The target was large ribosomal subunit protein uL24 from Actinomycetota.

Target sequence: MAKMKLKKGDRVQVIAGKDKGVVGEIIAVDPANERVTVQGANIVRRHTRDSADASGAQVKGGIISVEAPLHVSNVQLLVKDGSKDVLTRIGAQRQKVSKRRADGSEYEGTRGVRIARKTGKEI

Starting binder sequence: LAREIERYLRERVPLTEAEWDDVRDAVKRPRRLNDVLYFAVPVTRGGIIYYLVIDYAYEDGRLVIFPHMYPLSDFEPVN

Predicted starting complex, target first:
Amino acid sequence: MAKMKLKKGDRVQVIAGKDKGVVGEIIAVDPANERVTVQGANIVRRHTRDSADASGAQVKGGIISVEAPLHVSNVQLLVKDGSKDVLTRIGAQRQKVSKRRADGSEYEGTRGVRIARKTGKEI
Amino acid sequence: LAREIERYLRERVPLTEAEWDDVRDAVKRPRRLNDVLYFAVPVTRGGIIYYLVIDYAYEDGRLVIFPHMYPLSDFEPVN
């Protein structure tokens, strides 16, 4: 079972499906379903009708657009390698850090750090 | 703006804290529909994906906010 390594704010390229080639920022993640929402990708539309708000003012209808979620297998992280954008898989490292218990005492713990495998650098 | 929208919504829409983070992010990237601005946040309940769509505008100098909840099935792909 793969853990969600992608986070909101990550820049990705769609690598499969009808939006292949689209580059955008992740604007939402759904780890339980292994899906992400990418700005500008997988656009879907809904026709809205004229209506009235709670105060009675008329609200004019139209077409709204939203990004539908994509499975994480359809995207890949895009990072800079010098002056170029390169696609990369994400690796993980554990770094030692000091942590504090509720009583104020300190102990050694770890935190996760994401690594771009193509560059070896922290994301 | 974002704090005012969130304050209004917290009284009306039950979301998780992760979903509130999504709202705070989405309000920064609004789209336009006619004379109003909107943004949308995906919300999953019972395996069904919904969109919380928030329309807002200034009406006589006052911020007016309209939350809508639409299932993803109400939307059509662009093909």
């Amino acid at each position: 079972m793969a853990k969600m390594k992608l986070k909101k704010g990550d820049r990705v390229q769609v690598i499969a499906g009808k939006d292949k080639g689209v580059v955008g920022e992740i604007i939402a993640v759904d780890p339980a379903n292994e899906r992400v929402t990418v700005q500008g990708a997988n656009i879907v539309r809904r026709h809205t009708r004229d209506s009235a708000d709670a105060s009675g003012a008329q609200v004019k209808g139209g077409i709204i657009s939203v990004e539908a979620p994509l499975h994480v297998s359809n995207v890949q992280l895009l990072v800079k390698d010098g002056s170029k954008d390169v696609l990369t898989r994400i690796g993980a490292q554990r770094q030692k850090v000091s942590k504090r218990r509720a009583d104020g005492s300190e102990y050694e713990g770890t935190r996760g750090v994401r690594i771009a495998r193509k560059t070896g650098k922290e994301i | 703006l974002a704090r005012e929208i969130e304050r209004y919504l917290r009284e009306r829409v039950p979301l998780t804290e992760a979903e509130w983070d999504d709202v705070r992010d989405a309000v920064k990237r609004p789209r336009r529909l006619n004379d109003v601005l909107y943004f949308a946040v995906p919300v999953t309940r019972g395996g069904i994906i919904y969109y919380l769509v928030i329309d807002y505008a200034y009406e006589d100098g006052r911020l007016v906010i309209f939350p809508h909840m639409y299932p993803l099935s109400d939307f059509e792909p662009v093909n």

All structures and binding effects described here came from calculation rather than experiment.

## Variant 1: E59->I

Binder E59, in strand 3, had no stable contact with the target. With isoleucine in its place, predicted binding was improved, and this variant became the working design. I59 packed against target A57, while binder V36, V64 and F66 gained contacts with target V59, A57 and S51, respectively. A nonpolar side chain probably suited the alanine methyl group better than a carboxylate did.

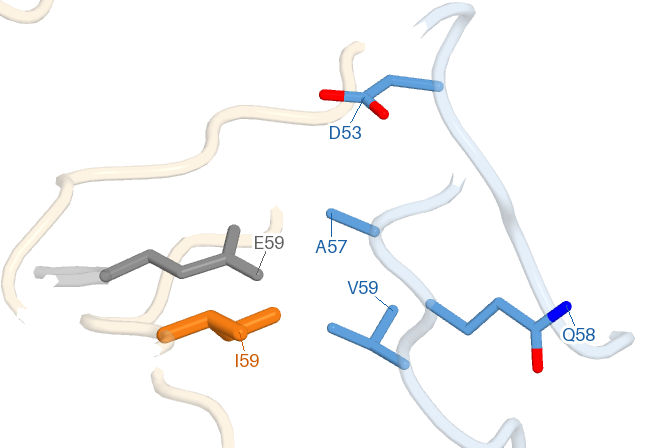
E59->I near target A57, Q58 and V59, with the old side chain gray, the new one orange and target residues blue. Dashes in these pictures mark polar contacts in a single prediction; the text goes by what most predictions agree on, which may be fewer bonds.

## Variant 2: F66->W and Y70->F

In binder strand 4, F66 lay against target S51, A52, D53 and V59, and Y70 against target R46, T48 and I64. The paired edits were disfavored by the calculation and dropped. W66 retained only D53 and V59, and F70 lost T48. Elsewhere, binder V64 left target A57, and binder H68 lost its hydrogen bond to target S51. Either edit could have contributed.

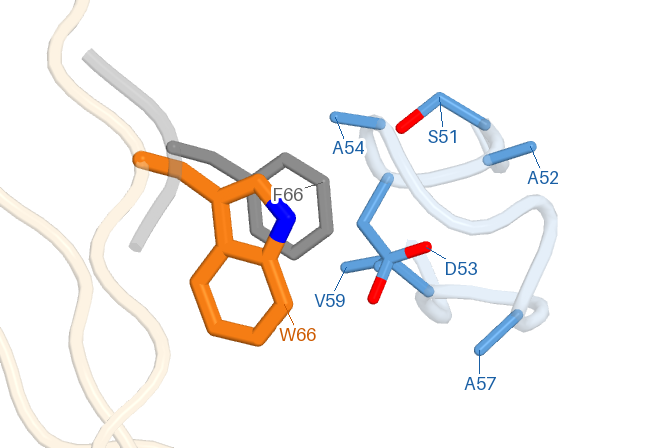
F66->W beside target S51, A52, D53 and V59.

## Variant 3: D21->E and I59->M

Binder D21, in helix 2, grazed target K8, while I59 rested on target A57. Predicted binding was unchanged, and neither edit was kept. E21 remained marginal, and M59 only brushed target A57, Q58 and V59, with contacts both gained and lost elsewhere. Nonpolar character may have mattered more than exact fit at binder position 59.

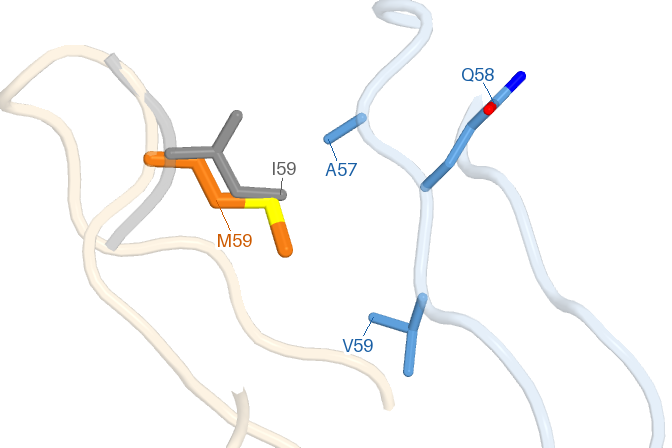
I59->M with target A57, Q58 and V59.

## Variant 4: V36->L and L72->F

Binder V36, in strand 2, contacted target V59, and loop residue L72 lightly touched target V44, A68 and P69. Enlarging both gave a poorer predicted binder, which was set aside. F72 packed against A68, but L36 scarcely reached V59, and binder I49, V64 and F66 lost contacts. The added bulk may have disturbed the fit, though neither edit was tested alone.

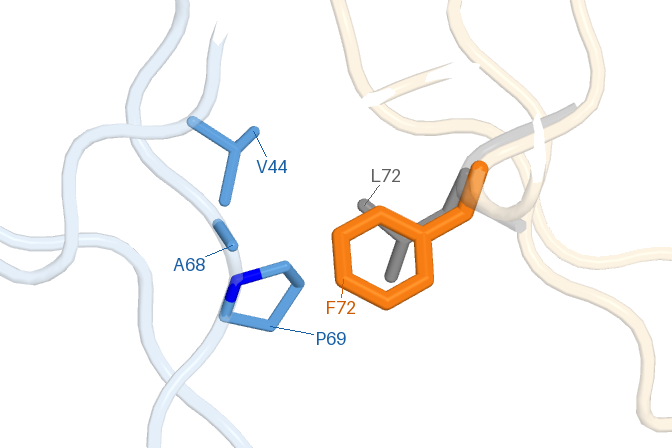
L72->F near target V44, A68 and P69.

## Variant 5: I49->V

Binder I49, in strand 3, sat against target P69. Shortening it was predicted to be tolerated, and the working design kept isoleucine. Valine still reached the proline ring, suggesting that the extra carbon added little.

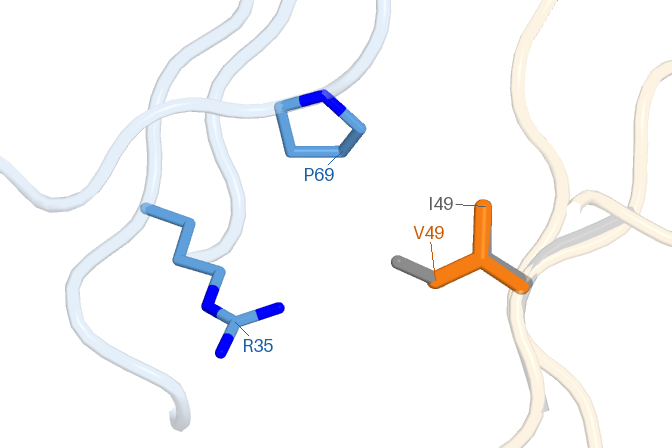
I49->V beside target R35 and P69.

## Variant 6: R29->S

Binder loop residue R29 formed a salt bridge with target E25. Serine left predicted binding unchanged and was not adopted. S29 made no persistent contact, so the ion pair was probably worth little, as is common where water competes for charged groups.

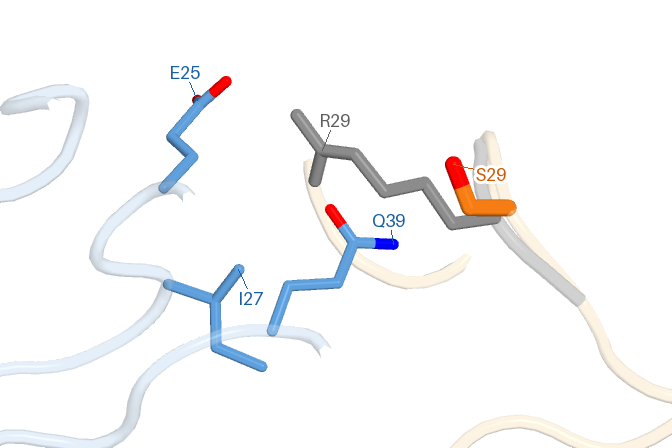
R29->S with target E25, I27 and Q39.

## Variant 7: Y70->F

This edit removed only the hydroxyl of binder Y70, which touched target R46, T48 and I64. Predicted binding was reduced, so tyrosine stayed. F70 held R46 and I64 but lost T48, suggesting that the hydroxyl helped the side chain reach this polar residue. The same loss may have contributed in variant 2.

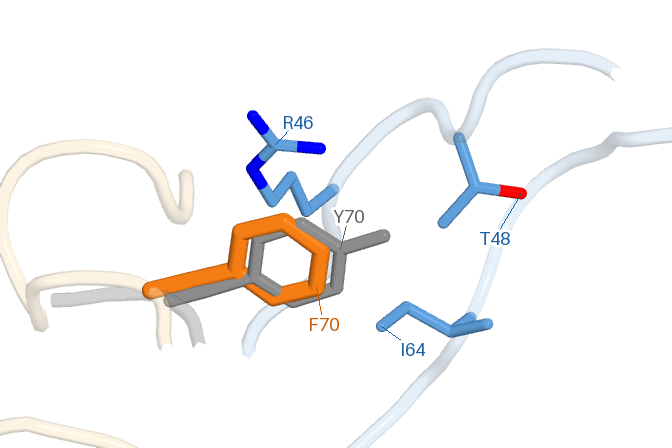
Y70->F beside target R46, T48 and I64.

## Variant 8: N34->G and I48->V

Binder loop residue N34 hydrogen-bonded to the backbone of target G61, whereas I48, in strand 3, had no consistent target partner. The calculation was indifferent to the pair, and neither edit was retained. Neither new residue engaged the target steadily, so the hydrogen bond appeared dispensable.

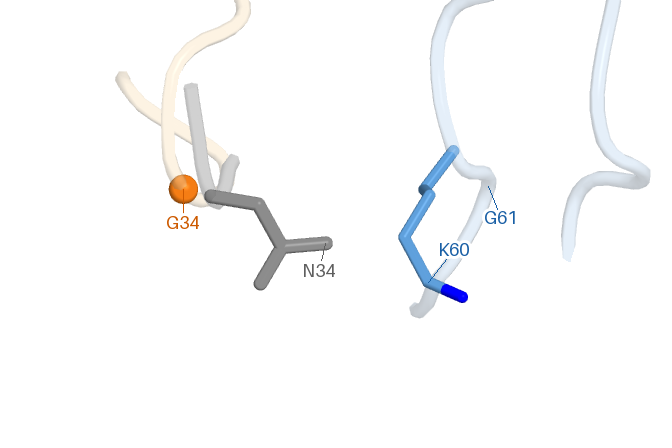
N34->G near target K60 and G61.

## Variant 9: R62->I

Binder R62, in strand 4, made glancing contact with target S55 and A57. Isoleucine was predicted to be damaging and was rejected. I62 had no lasting contact, and the hydrogen bond from binder H68 to target S51 disappeared. These small changes did not clearly explain the result.

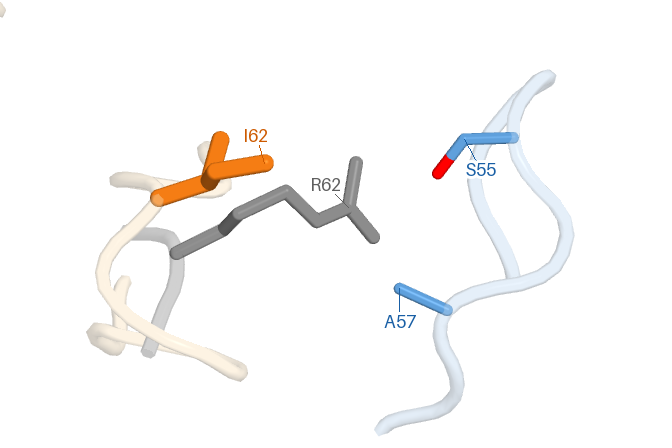
R62->I with target S55 and A57.

## Variant 10: Y38->L and Y70->E

Binder Y38, in strand 2, packed against target I64 and hydrogen-bonded to the backbone of target S65. Binder Y70 covered target R46, T48 and I64. Predicted binding was greatly reduced, and both edits were discarded. The binder could no longer be placed reliably on the target. Removing both rings around I64 plausibly undermined the interface, but their shares could not be separated.

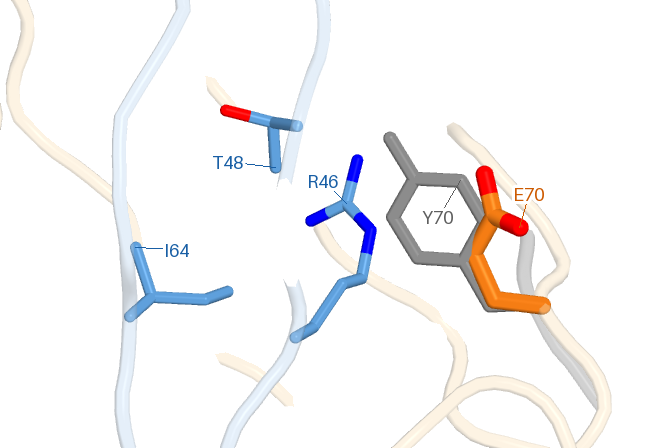
Y70->E with target R46, T48 and I64.

## Variant 11: D25->L and F75->N

Binder D25, in helix 2, formed a salt bridge with target K8, and loop residue F75 nestled among target V44, R45, R46, I64 and V66. The calculation strongly disfavored this variant, leaving the working design as it was. No dependable bound arrangement emerged. Small, polar asparagine was probably ill suited to the largely nonpolar F75 site, although losing the charge pair may also have mattered.

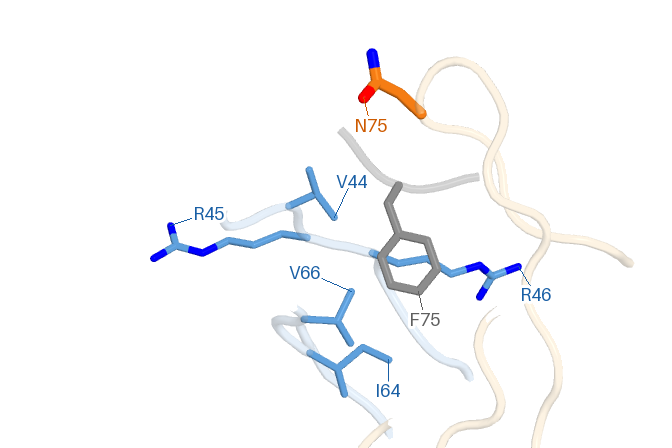
F75->N, with the variant laid onto the earlier design's pose, beside target V44, R45, R46, I64 and V66.

## Variant 12: D22->H and V78->L

Binder D22, in helix 2, also paired with target K8. Binder V78, in strand 5, touched target I43 and R45 and shared a backbone hydrogen bond with I43. The edits were predicted to be tolerated but were not carried forward. H22 traded the salt bridge for packing against target A28 and V29 and a hydrogen bond to the V29 backbone, perhaps an even exchange. L78 preserved the valine's interactions.

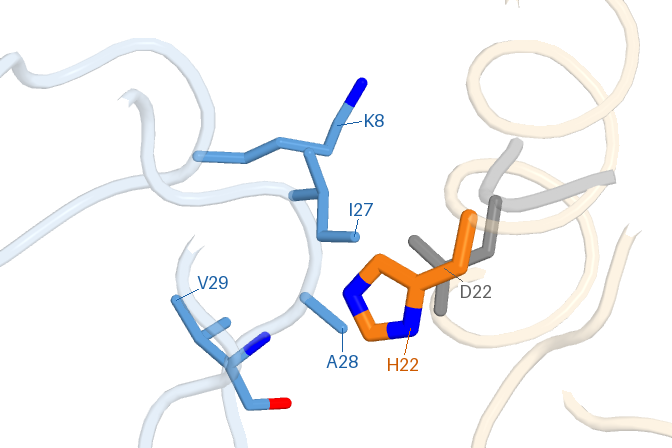
D22->H near target K8, A28 and V29.

## Variant 13: R29->Q

Binder R29, the salt-bridge partner of target E25, was replaced with neutral glutamine. Predicted binding was unchanged, and arginine remained. Q29 hydrogen-bonded to target Q39, while binder A40 lost contact with target V66. As with serine, the charge seemed unnecessary.

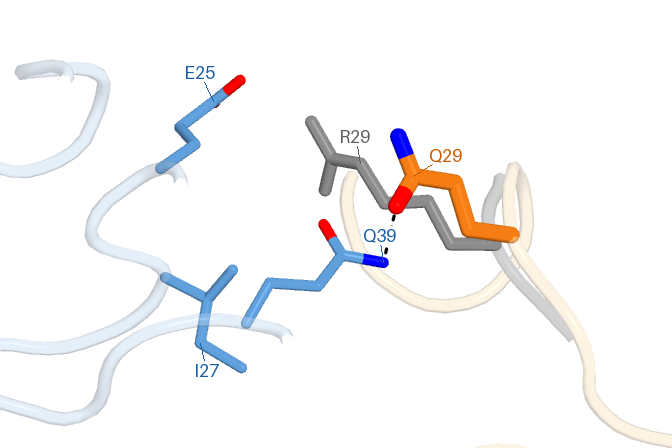
R29->Q beside target E25, I27 and Q39.

## Variant 14: P77->Y

Binder P77, in strand 5, skimmed target I43 and V44. The tyrosine variant was neither a better nor a poorer predicted binder and was not kept. Y77 reached target K18, N42, V44 and A68, while binder H68 lost its hydrogen bond to target S51. The new packing may have been weak, or offset by losing that bond or proline's rigidity.

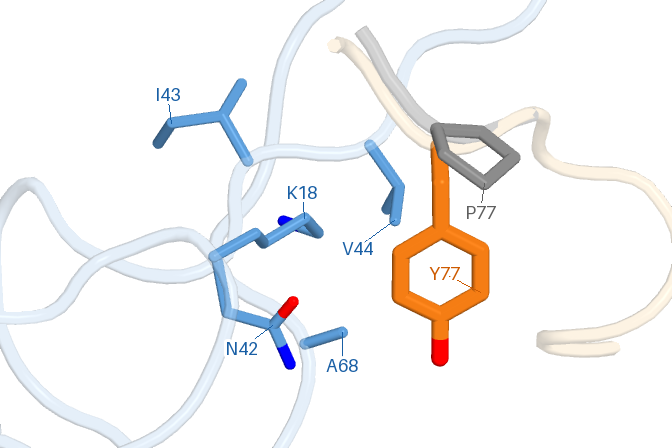
P77->Y among target K18, N42, V44 and A68.

## Variant 15: Y51->F and F66->V

Binder Y51, in strand 3, contacted target V66 and hydrogen-bonded to the backbone of target E67. Binder F66 lay along target S51, A52, D53 and V59. Together, the edits gave a far better predicted binder, which became the working design.

F51 packed against target V44, V66, E67, A68 and P69, and binder P42 gained target P69. The new binder V66 had no stable target contact, and binder R29, V36 and V64 lost theirs. Without its hydroxyl, the ring at position 51 may have settled more fully onto a mostly nonpolar patch, but no variant isolated either edit.

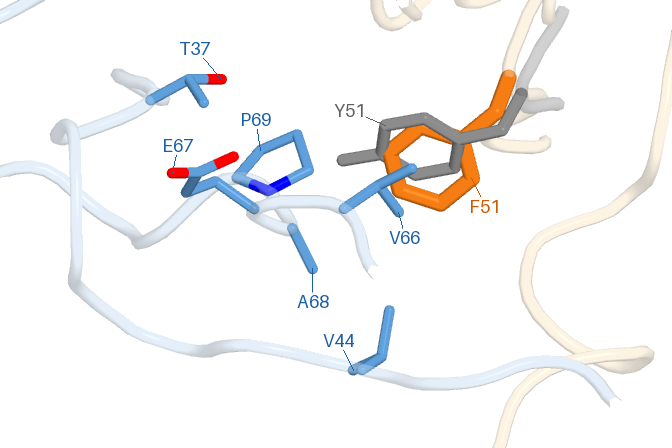
Y51->F with target V44, V66, E67, A68 and P69.

## Variant 16: F75->V and V78->I

Binder F75 occupied the site formed by target V44, R45, R46, I64 and V66. Binder V78 leaned on target I43 and R45, with a backbone hydrogen bond to I43. The pair of edits was predicted to be severely damaging and was dropped. Neither new residue held steady contact, binder Y70 lost target I64, and binder D74 lost its packing and salt bridge with target R46. Loss of the aromatic ring seemed the likelier cause, given variant 11 and the tolerance of leucine at position 78, although F75 was never edited alone.

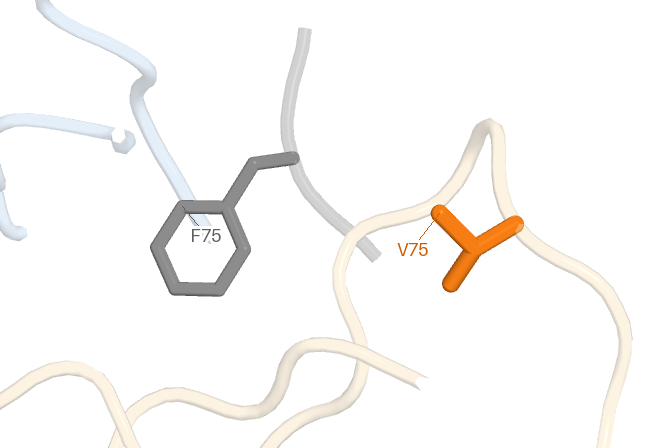
F75->V, with the old binder laid onto the new pose.

## Final design and target preferences

The best design was variant 15, which carried E59->I, Y51->F and F66->V. Its predicted binding was greatly improved over the start, and its interface was modelled with confidence.

Final binder sequence: LAREIERYLRERVPLTEAEWDDVRDAVKRPRRLNDVLYFAVPVTRGGIIYFLVIDYAYIDGRLVIVPHMYPLSDFEPVN

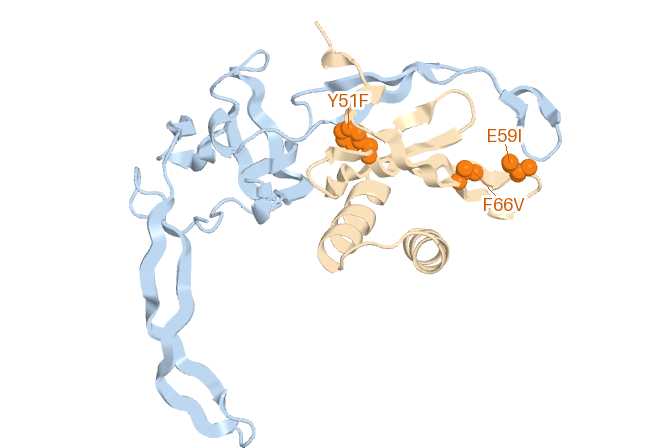
The final complex, with the target pale blue, the binder pale orange and side chains that differ from the start as orange spheres.

The predictions favored aromatic binder residues over the target surface around V44, R46, I64, V66 and P69: phenylalanine at 51 and 75, and tyrosine at 38 and 70. Y70 was preferred to phenylalanine, although its contact with target T48 did not persist in the final model. A nonpolar residue was favored at binder position 59, and valine at 66 was favored in combination with F51.

Around this core, binder E76 and V78 formed backbone hydrogen bonds with target R45 and I43. Salt bridges joined binder D22 and D25 to target K8, binder R31 to target E67, and binder D74 to target R46. Binder positions 21, 22, 29, 34, 48, 49 and 77 accepted the replacements tried without predicted gain.

The calculations most strongly disfavored variants that removed the F75 ring or both the Y38 and Y70 rings. They also argued against isoleucine at binder position 62 and against enlarging positions 36 and 72 together.